# Shaping a nanobody against a DUF2267 protein

The target is a DUF2267 domain-containing protein from a Bacteroidota bacterium. Its binding site combines two loop stretches with neighbouring helices, a largely acidic surface with a few hydrophobic side chains.

Target sequence: MQAFSSKPLTMINAFEKHCQEANRFIKNLAMQLGTPDDTDHAVRVLRCVFIALRRTLIPDESLHIISQLPLVLKGIYVDGWDINEPLCEAQTFDEFLFDIRNNTETSAGSDFANDELARKKITVIFNALKEFVSEGELDHVRDDLPKEIAELV

Starting nanobody: QVQLQESGGGLVQAGGSLRLSCAASGNIFSINRGGWYRQAPGKEREFVAGIIWDGSTYYADSVKGRFTISRDNAKNTVYLQMNSLKPEDTAVYYCAVGVLGPDNPNYYDIYWGQGTQVTVSS

A model of the two together, with the target as the first chain:
Amino acid sequence: MQAFSSKPLTMINAFEKHCQEANRFIKNLAMQLGTPDDTDHAVRVLRCVFIALRRTLIPDESLHIISQLPLVLKGIYVDGWDINEPLCEAQTFDEFLFDIRNNTETSAGSDFANDELARKKITVIFNALKEFVSEGELDHVRDDLPKEIAELV
Amino acid sequence: QVQLQESGGGLVQAGGSLRLSCAASGNIFSINRGGWYRQAPGKEREFVAGIIWDGSTYYADSVKGRFTISRDNAKNTVYLQMNSLKPEDTAVYYCAVGVLGPDNPNYYDIYWGQGTQVTVSS
Repeated sequence: MQAFSSKPLTMINAFEKHCQEANRFIKNLAMQLGTPDDTDHAVRVLRCVFIALRRTLIPDESLHIISQLPLVLKGIYVDGWDINEPLCEAQTFDEFLFDIRNNTETSAGSDFANDELARKKITVIFNALKEFVSEGELDHVRDDLPKEIAELV
Repeated sequence: QVQLQESGGGLVQAGGSLRLSCAASGNIFSINRGGWYRQAPGKEREFVAGIIWDGSTYYADSVKGRFTISRDNAKNTVYLQMNSLKPEDTAVYYCAVGVLGPDNPNYYDIYWGQGTQVTVSS
């Protein structure tokens, strides 16, 4: 046992630190979404926006975002990603929202059913990403997104 | 250029059924995904049902078990079967589809229908 773990269990501590960072981020996100006690909802919203982003951005831009995300959030971004799935040529907010509502998350239609609230939730996610993603990378993302989506970044 | 033709709306008694169709025409390789949305007077547009590239379907809680979305790629058509209709289902229904064109099959574009009225009388 001592040969496979440093004191105090360095590999386990590293995982715990990543989970703590992710948990802190999700708790803060739930508060910003107006539902501070519903962290499951915050994770669902985050994942839906990440799925829509990776379907809208070219893979190189997604990798640039991923490189700056904390480890657990990198996992959320890539989970279930089929690189062969066609990208969305979203030009408007409504088209971006269509993609969110029509994804693999069974709750996305309900979580984003109201257009005004959906816009607020998406904006909350983009603002929260500013904690990790540099302004230089956000500029590249804005250049790669349609104007109506870029305005929320 | 892709155009959508919605049909199948109308007036129906509570408990009845309607089948909405959304036929896409034009320069189409395939329908990647589809959805139905509705807007009642004085309310915001809401999601009703969706179908994605692998055939998986998703529904708003208010319609689960009563509505079924489907897709026929040979006809480039998305359908919404609405059963056990209630007065609360009264709305203008809009289809939206993500379409792969033959010249750019790595990207889909989204098109919206013009809307069809569904009225459910009590």

Residues are numbered sequentially along each chain, not by an antibody scheme. Every mutation is in the nanobody, and each step is compared with the incumbent, the best design so far. All complexes are modelled, and all outcomes are predicted rather than measured.

## 1. CDR3 positions 101 and 109

With Gly101Arg and Asp109Lys, predicted affinity rises. Glycine had no steady contact, whereas arginine forms a salt bridge with target Glu89; residue 109 only grazes that glutamate, before and after. Both mutations add positive charge, which plausibly suits this acidic site. The pair becomes the incumbent.

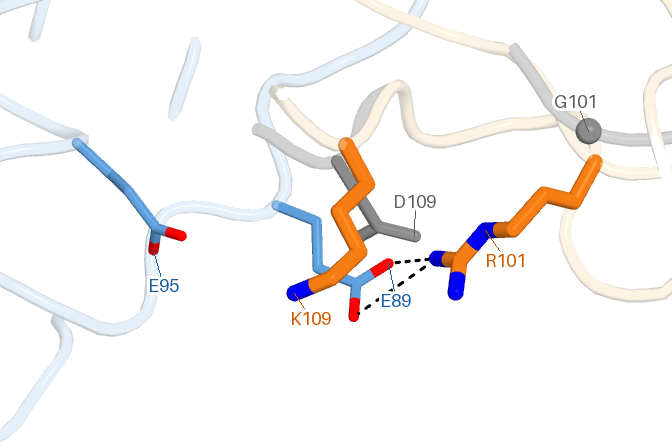
Gly101Arg and Asp109Lys near target Glu89 and Glu95, with old side chains gray, new ones orange and target residues blue. The close-ups each come from a single predicted structure, whose polar contacts are dashed; the text counts only contacts that most of the models share.

## 2. Positions 34 and 59

Gly34Leu and Tyr59His lower predicted affinity. In CDR1, leucine brushes target Phe98 and Asn102, where glycine brushed only Asn102. CDR2 position 59 makes no steady contact either way. These contacts do not explain the loss, and the pair is dropped.

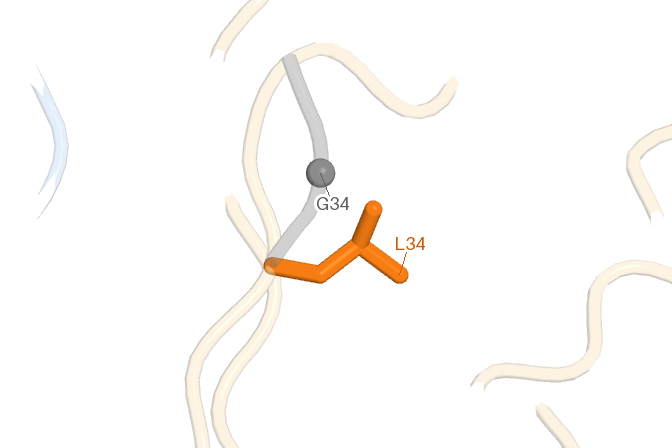
Gly34Leu, with no target residue close enough to draw.

## 3. Positions 58 and 110

Predicted affinity holds about level with Tyr58Phe and Ile110Val, so the incumbent stays. In CDR2, phenylalanine retains the packing against target Thr104 and Thr106 and adds Asn103, suggesting the hydroxyl is dispensable. In CDR3, the shorter valine gives up target Cys88 but keeps Glu95 and Phe98.

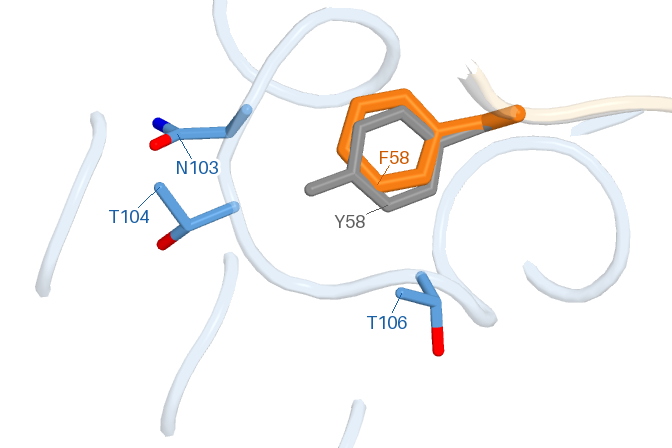
Tyr58Phe by target Asn103, Thr104 and Thr106, with the old binder laid onto the new pose.

## 4. Positions 58 and 106

Pairing Tyr58Phe with Asn106Tyr makes little difference to predicted affinity, and neither is kept. Phe58 packs as in step 3. CDR3 residue 106 still hydrogen-bonds to target Leu87 backbone to backbone, an interaction that needs no particular side chain.

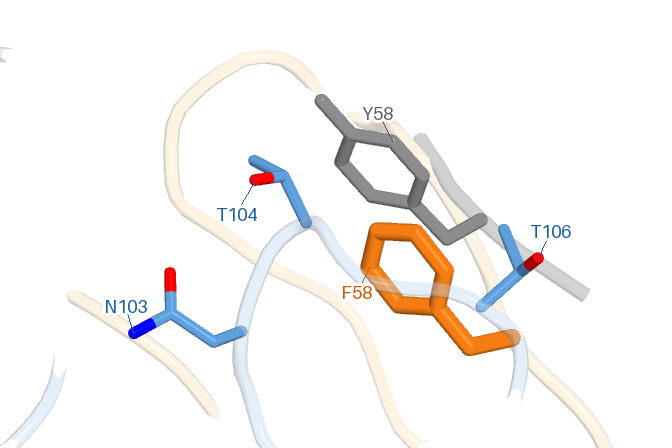
Tyr58Phe beside target Asn103, Thr104 and Thr106.

## 5. Positions 106 and 110

Asn106Tyr with Ile110Val leaves predicted affinity about the same. The backbone bond to target Leu87 persists, and valine again loses target Cys88. As in step 3, the nanobody's Tyr108 trades packing on target Pro86 for Phe98. The incumbent stands.

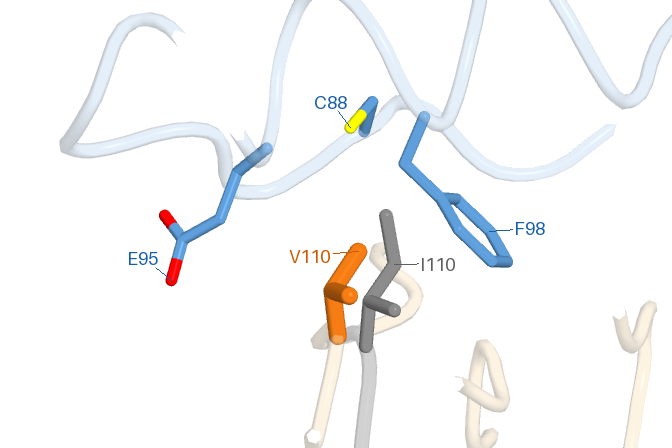
Ile110Val with target Cys88, Glu95 and Phe98.

## 6. Positions 106 and 107

After Asn106Arg and Tyr107Arg, predicted affinity is essentially unchanged, and the pair is set aside. Arg106 keeps the backbone bond to target Leu87. Arg107 lies against Leu87 but loses tyrosine's contact with target Glu89. Neither forms a salt bridge, so positive charge may need precise placement to help.

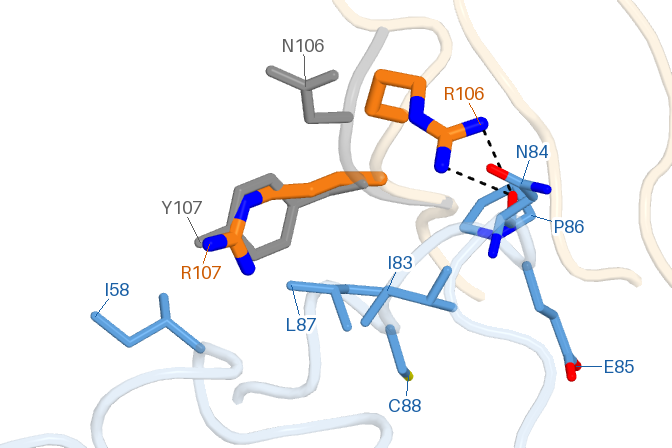
Asn106Arg and Tyr107Arg near target Glu85, Pro86, Leu87 and Cys88.

## 7. Positions 101 and 109

Predicted affinity falls with Arg101Gly and Lys109Phe. The salt bridge to target Glu89 disappears, while phenylalanine rests against the glutamate that lysine only grazed. Packing seems a poor substitute for charge here, though the two losses of charge cannot be separated. Arg101 and Lys109 stay.

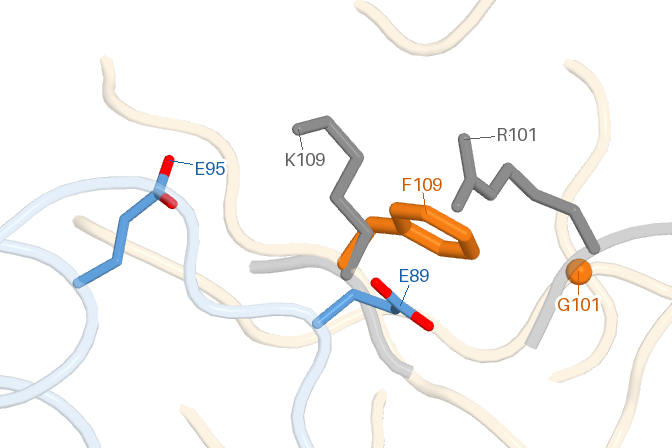
Arg101Gly and Lys109Phe near target Glu89 and Glu95.

## 8. Positions 33 and 58

Arg33Gly and Tyr58Trp send predicted affinity sharply down and are discarded. Glycine removes CDR1's salt bridge to target Glu85, although it also ends a close like-charge approach to target Arg55. The bulkier tryptophan leaves target Thr104, keeps Thr106 and reaches the target's Arg101 and Asn102. Either change could be costly.

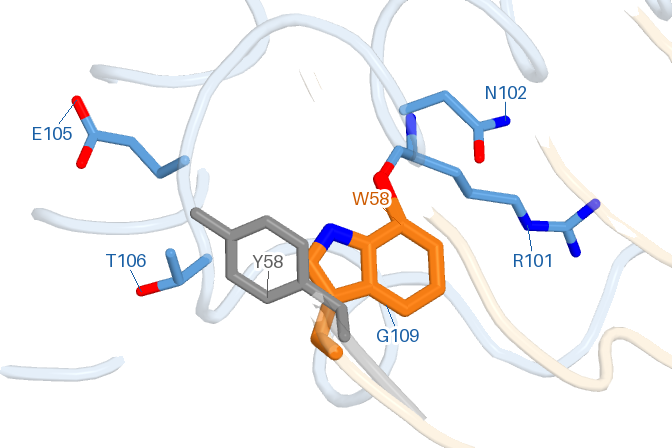
Tyr58Trp near target Arg101, Asn102 and Thr106, with the old binder laid onto the new pose.

## 9. Positions 34 and 110

With Gly34Ser and Ile110Val, predicted affinity rises greatly, giving a new incumbent. Serine, like glycine, only skims target Asn102, and valine again sheds target Cys88. Elsewhere, the nanobody's Arg33, Arg101 and Tyr108 gain packing on target Asn102, Glu89 and Phe98, respectively. Valine brought no gain in steps 3 and 5, so serine may help indirectly, perhaps by steadying CDR1, but it is never tested alone.

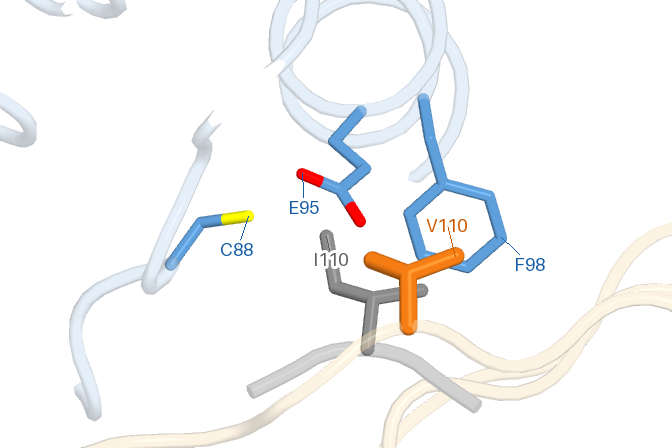
Ile110Val alongside target Cys88, Glu95 and Phe98.

## 10. Positions 107 and 108

Tyr107Val and Tyr108Phe reduce predicted affinity and are not kept. Valine preserves contact with target Leu87 and Glu89. Phenylalanine retains the packing and backbone bonds but, lacking a hydroxyl, merely touches target Asp99 instead of hydrogen-bonding to it. The nanobody's Arg33 also loses its salt bridge to target Glu85. These polar losses plausibly account for the fall.

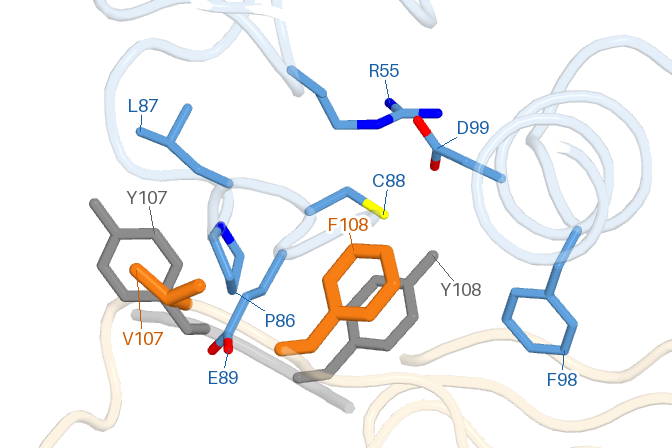
Tyr107Val and Tyr108Phe near target Leu87, Glu89, Phe98 and Asp99.

## 11. Positions 34 and 107

Predicted affinity drops steeply with Ser34Gly and Tyr107Phe. Residue 34 still makes only marginal contact, and Phe107 packs against target Leu87 and Glu89 as tyrosine did. Elsewhere, the nanobody's Arg33, Arg45 and Trp53 lose contacts with target Asn102, Asp115 and Thr104, respectively. This fits an indirect role for serine without isolating it. The incumbent remains.

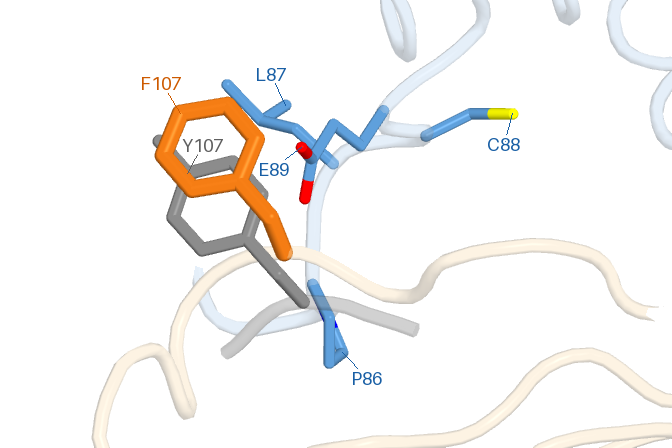
Tyr107Phe beside target Pro86, Leu87, Cys88 and Glu89.

## 12. Positions 96 and 108

Ala96Pro and Tyr108Arg cause a large fall in predicted affinity and are rejected. No reliable pose emerges, so the new contacts are unknown. Previously, Ala96 sat against target Phe98, and Tyr108 against target Pro86, Leu87, Cys88 and Phe98. Proline may distort the base of CDR3, and arginine may fit the ring's hydrophobic surroundings poorly.

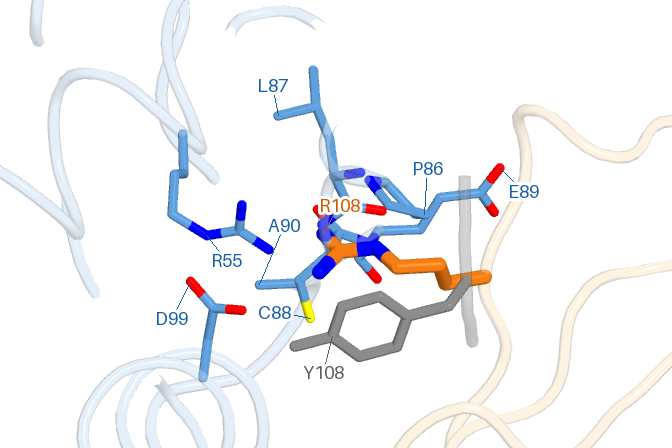
Tyr108Arg near target Arg55, Leu87 and Asp99, with the variant laid onto the earlier design's pose.

## 13. Positions 52 and 58

Under Ile52His and Tyr58His, predicted affinity falls. In CDR2, His52 exchanges packing along target Asn102 to Thr104 for a hydrogen bond to target Glu85. His58 shifts from target Asn103, Thr104 and Thr106 to the target's Arg101 and Asn102, bonding to the Arg101 backbone. The new bonds apparently cannot repay the lost packing, and the incumbent stays.

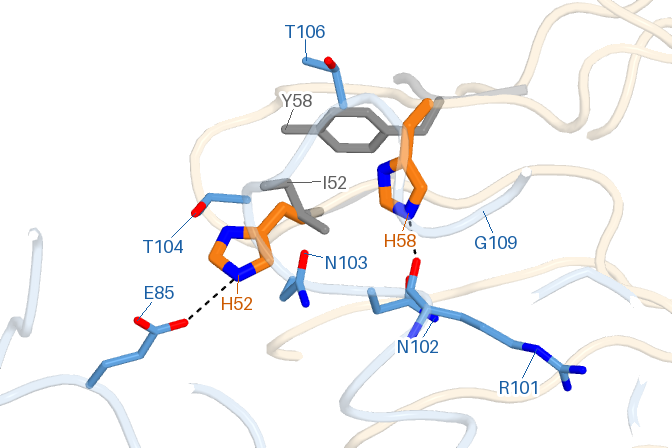
Ile52His and Tyr58His near target Glu85, Arg101, Asn102 and Thr104.

## 14. Positions 101 and 108

Combining Arg101His with Tyr108Arg lowers predicted affinity greatly, and the pair is abandoned. The pose is too uncertain to assign contacts. Mostly neutral histidine is unlikely to reproduce the salt bridge to target Glu89. Tyr108Arg is shared with step 12, which casts suspicion on it without proving it responsible.

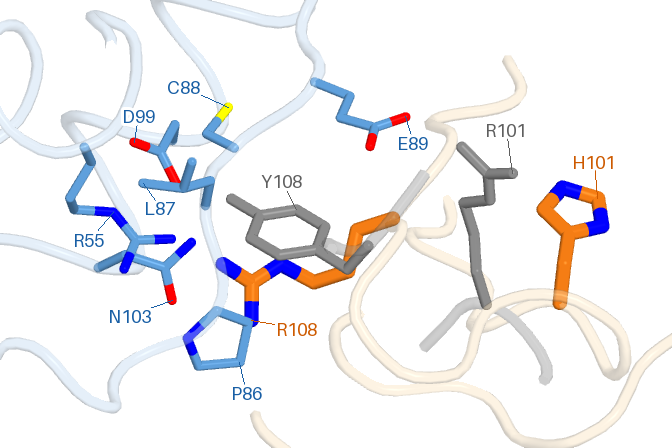
Arg101His and Tyr108Arg near target Leu87, Glu89 and Asp99.

## 15. Positions 101 and 106

Arg101Asn and Asn106Leu bring a fall in predicted affinity, leaving the incumbent in place. Asparagine offers target Glu89 a hydrogen bond in place of arginine's salt bridge and packing. Leu106 keeps the backbone bond to target Leu87, as tyrosine and arginine did, so position 101 is the likelier cause.

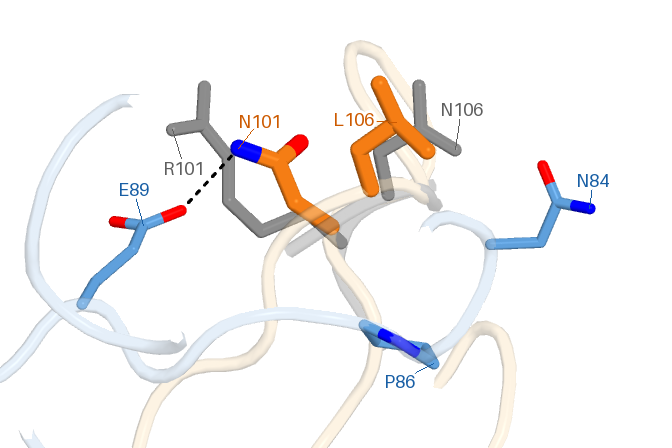
Arg101Asn and Asn106Leu near target Asn84, Pro86 and Glu89.

## What this target wants

The best design comes from step 9 and carries Gly34Ser, Gly101Arg, Asp109Lys and Ile110Val. Its predicted affinity is far above the starting nanobody's, and its modelled interface is confident.

Final nanobody: QVQLQESGGGLVQAGGSLRLSCAASGNIFSINRSGWYRQAPGKEREFVAGIIWDGSTYYADSVKGRFTISRDNAKNTVYLQMNSLKPEDTAVYYCAVGVLRPDNPNYYKVYWGQGTQVTVSS

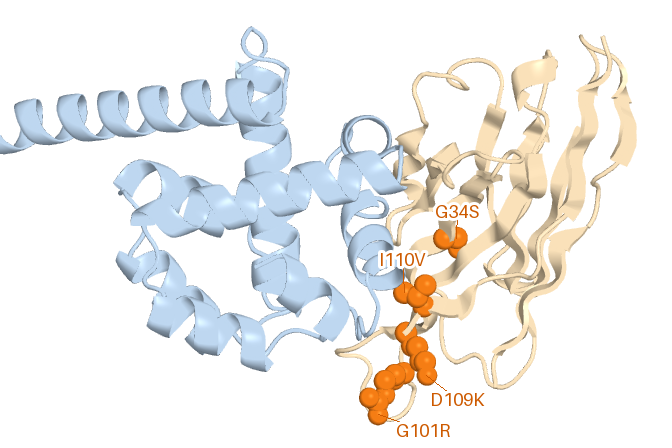
The final complex, with the target pale blue, the binder pale orange and side chains that differ from the start as orange spheres.

The predictions favor positive side chains that reach specific target carboxylates: the nanobody's Arg101 to Glu89, and its Arg33 to Glu85 and Asp99. They favor tyrosine at 108, which pairs its backbone with the target's Leu87 and Glu89, packs against Phe98 and hydrogen-bonds to Asp99. Along target Asn102 to Thr106, they favor hydrophobic Ile52 and tyrosine or phenylalanine at 58. Framework Tyr37, Arg45 and Phe47 also contact the target but remain untested.

Small, polar serine is the favored choice at 34, alongside Lys109 and Val110, while position 106 appears tolerant. With the caveat that every mutation comes in a pair, the predictions argue against removing the charge at 33 or 101, replacing Tyr108, placing proline at 96, or exchanging CDR2's packing for histidine hydrogen bonds.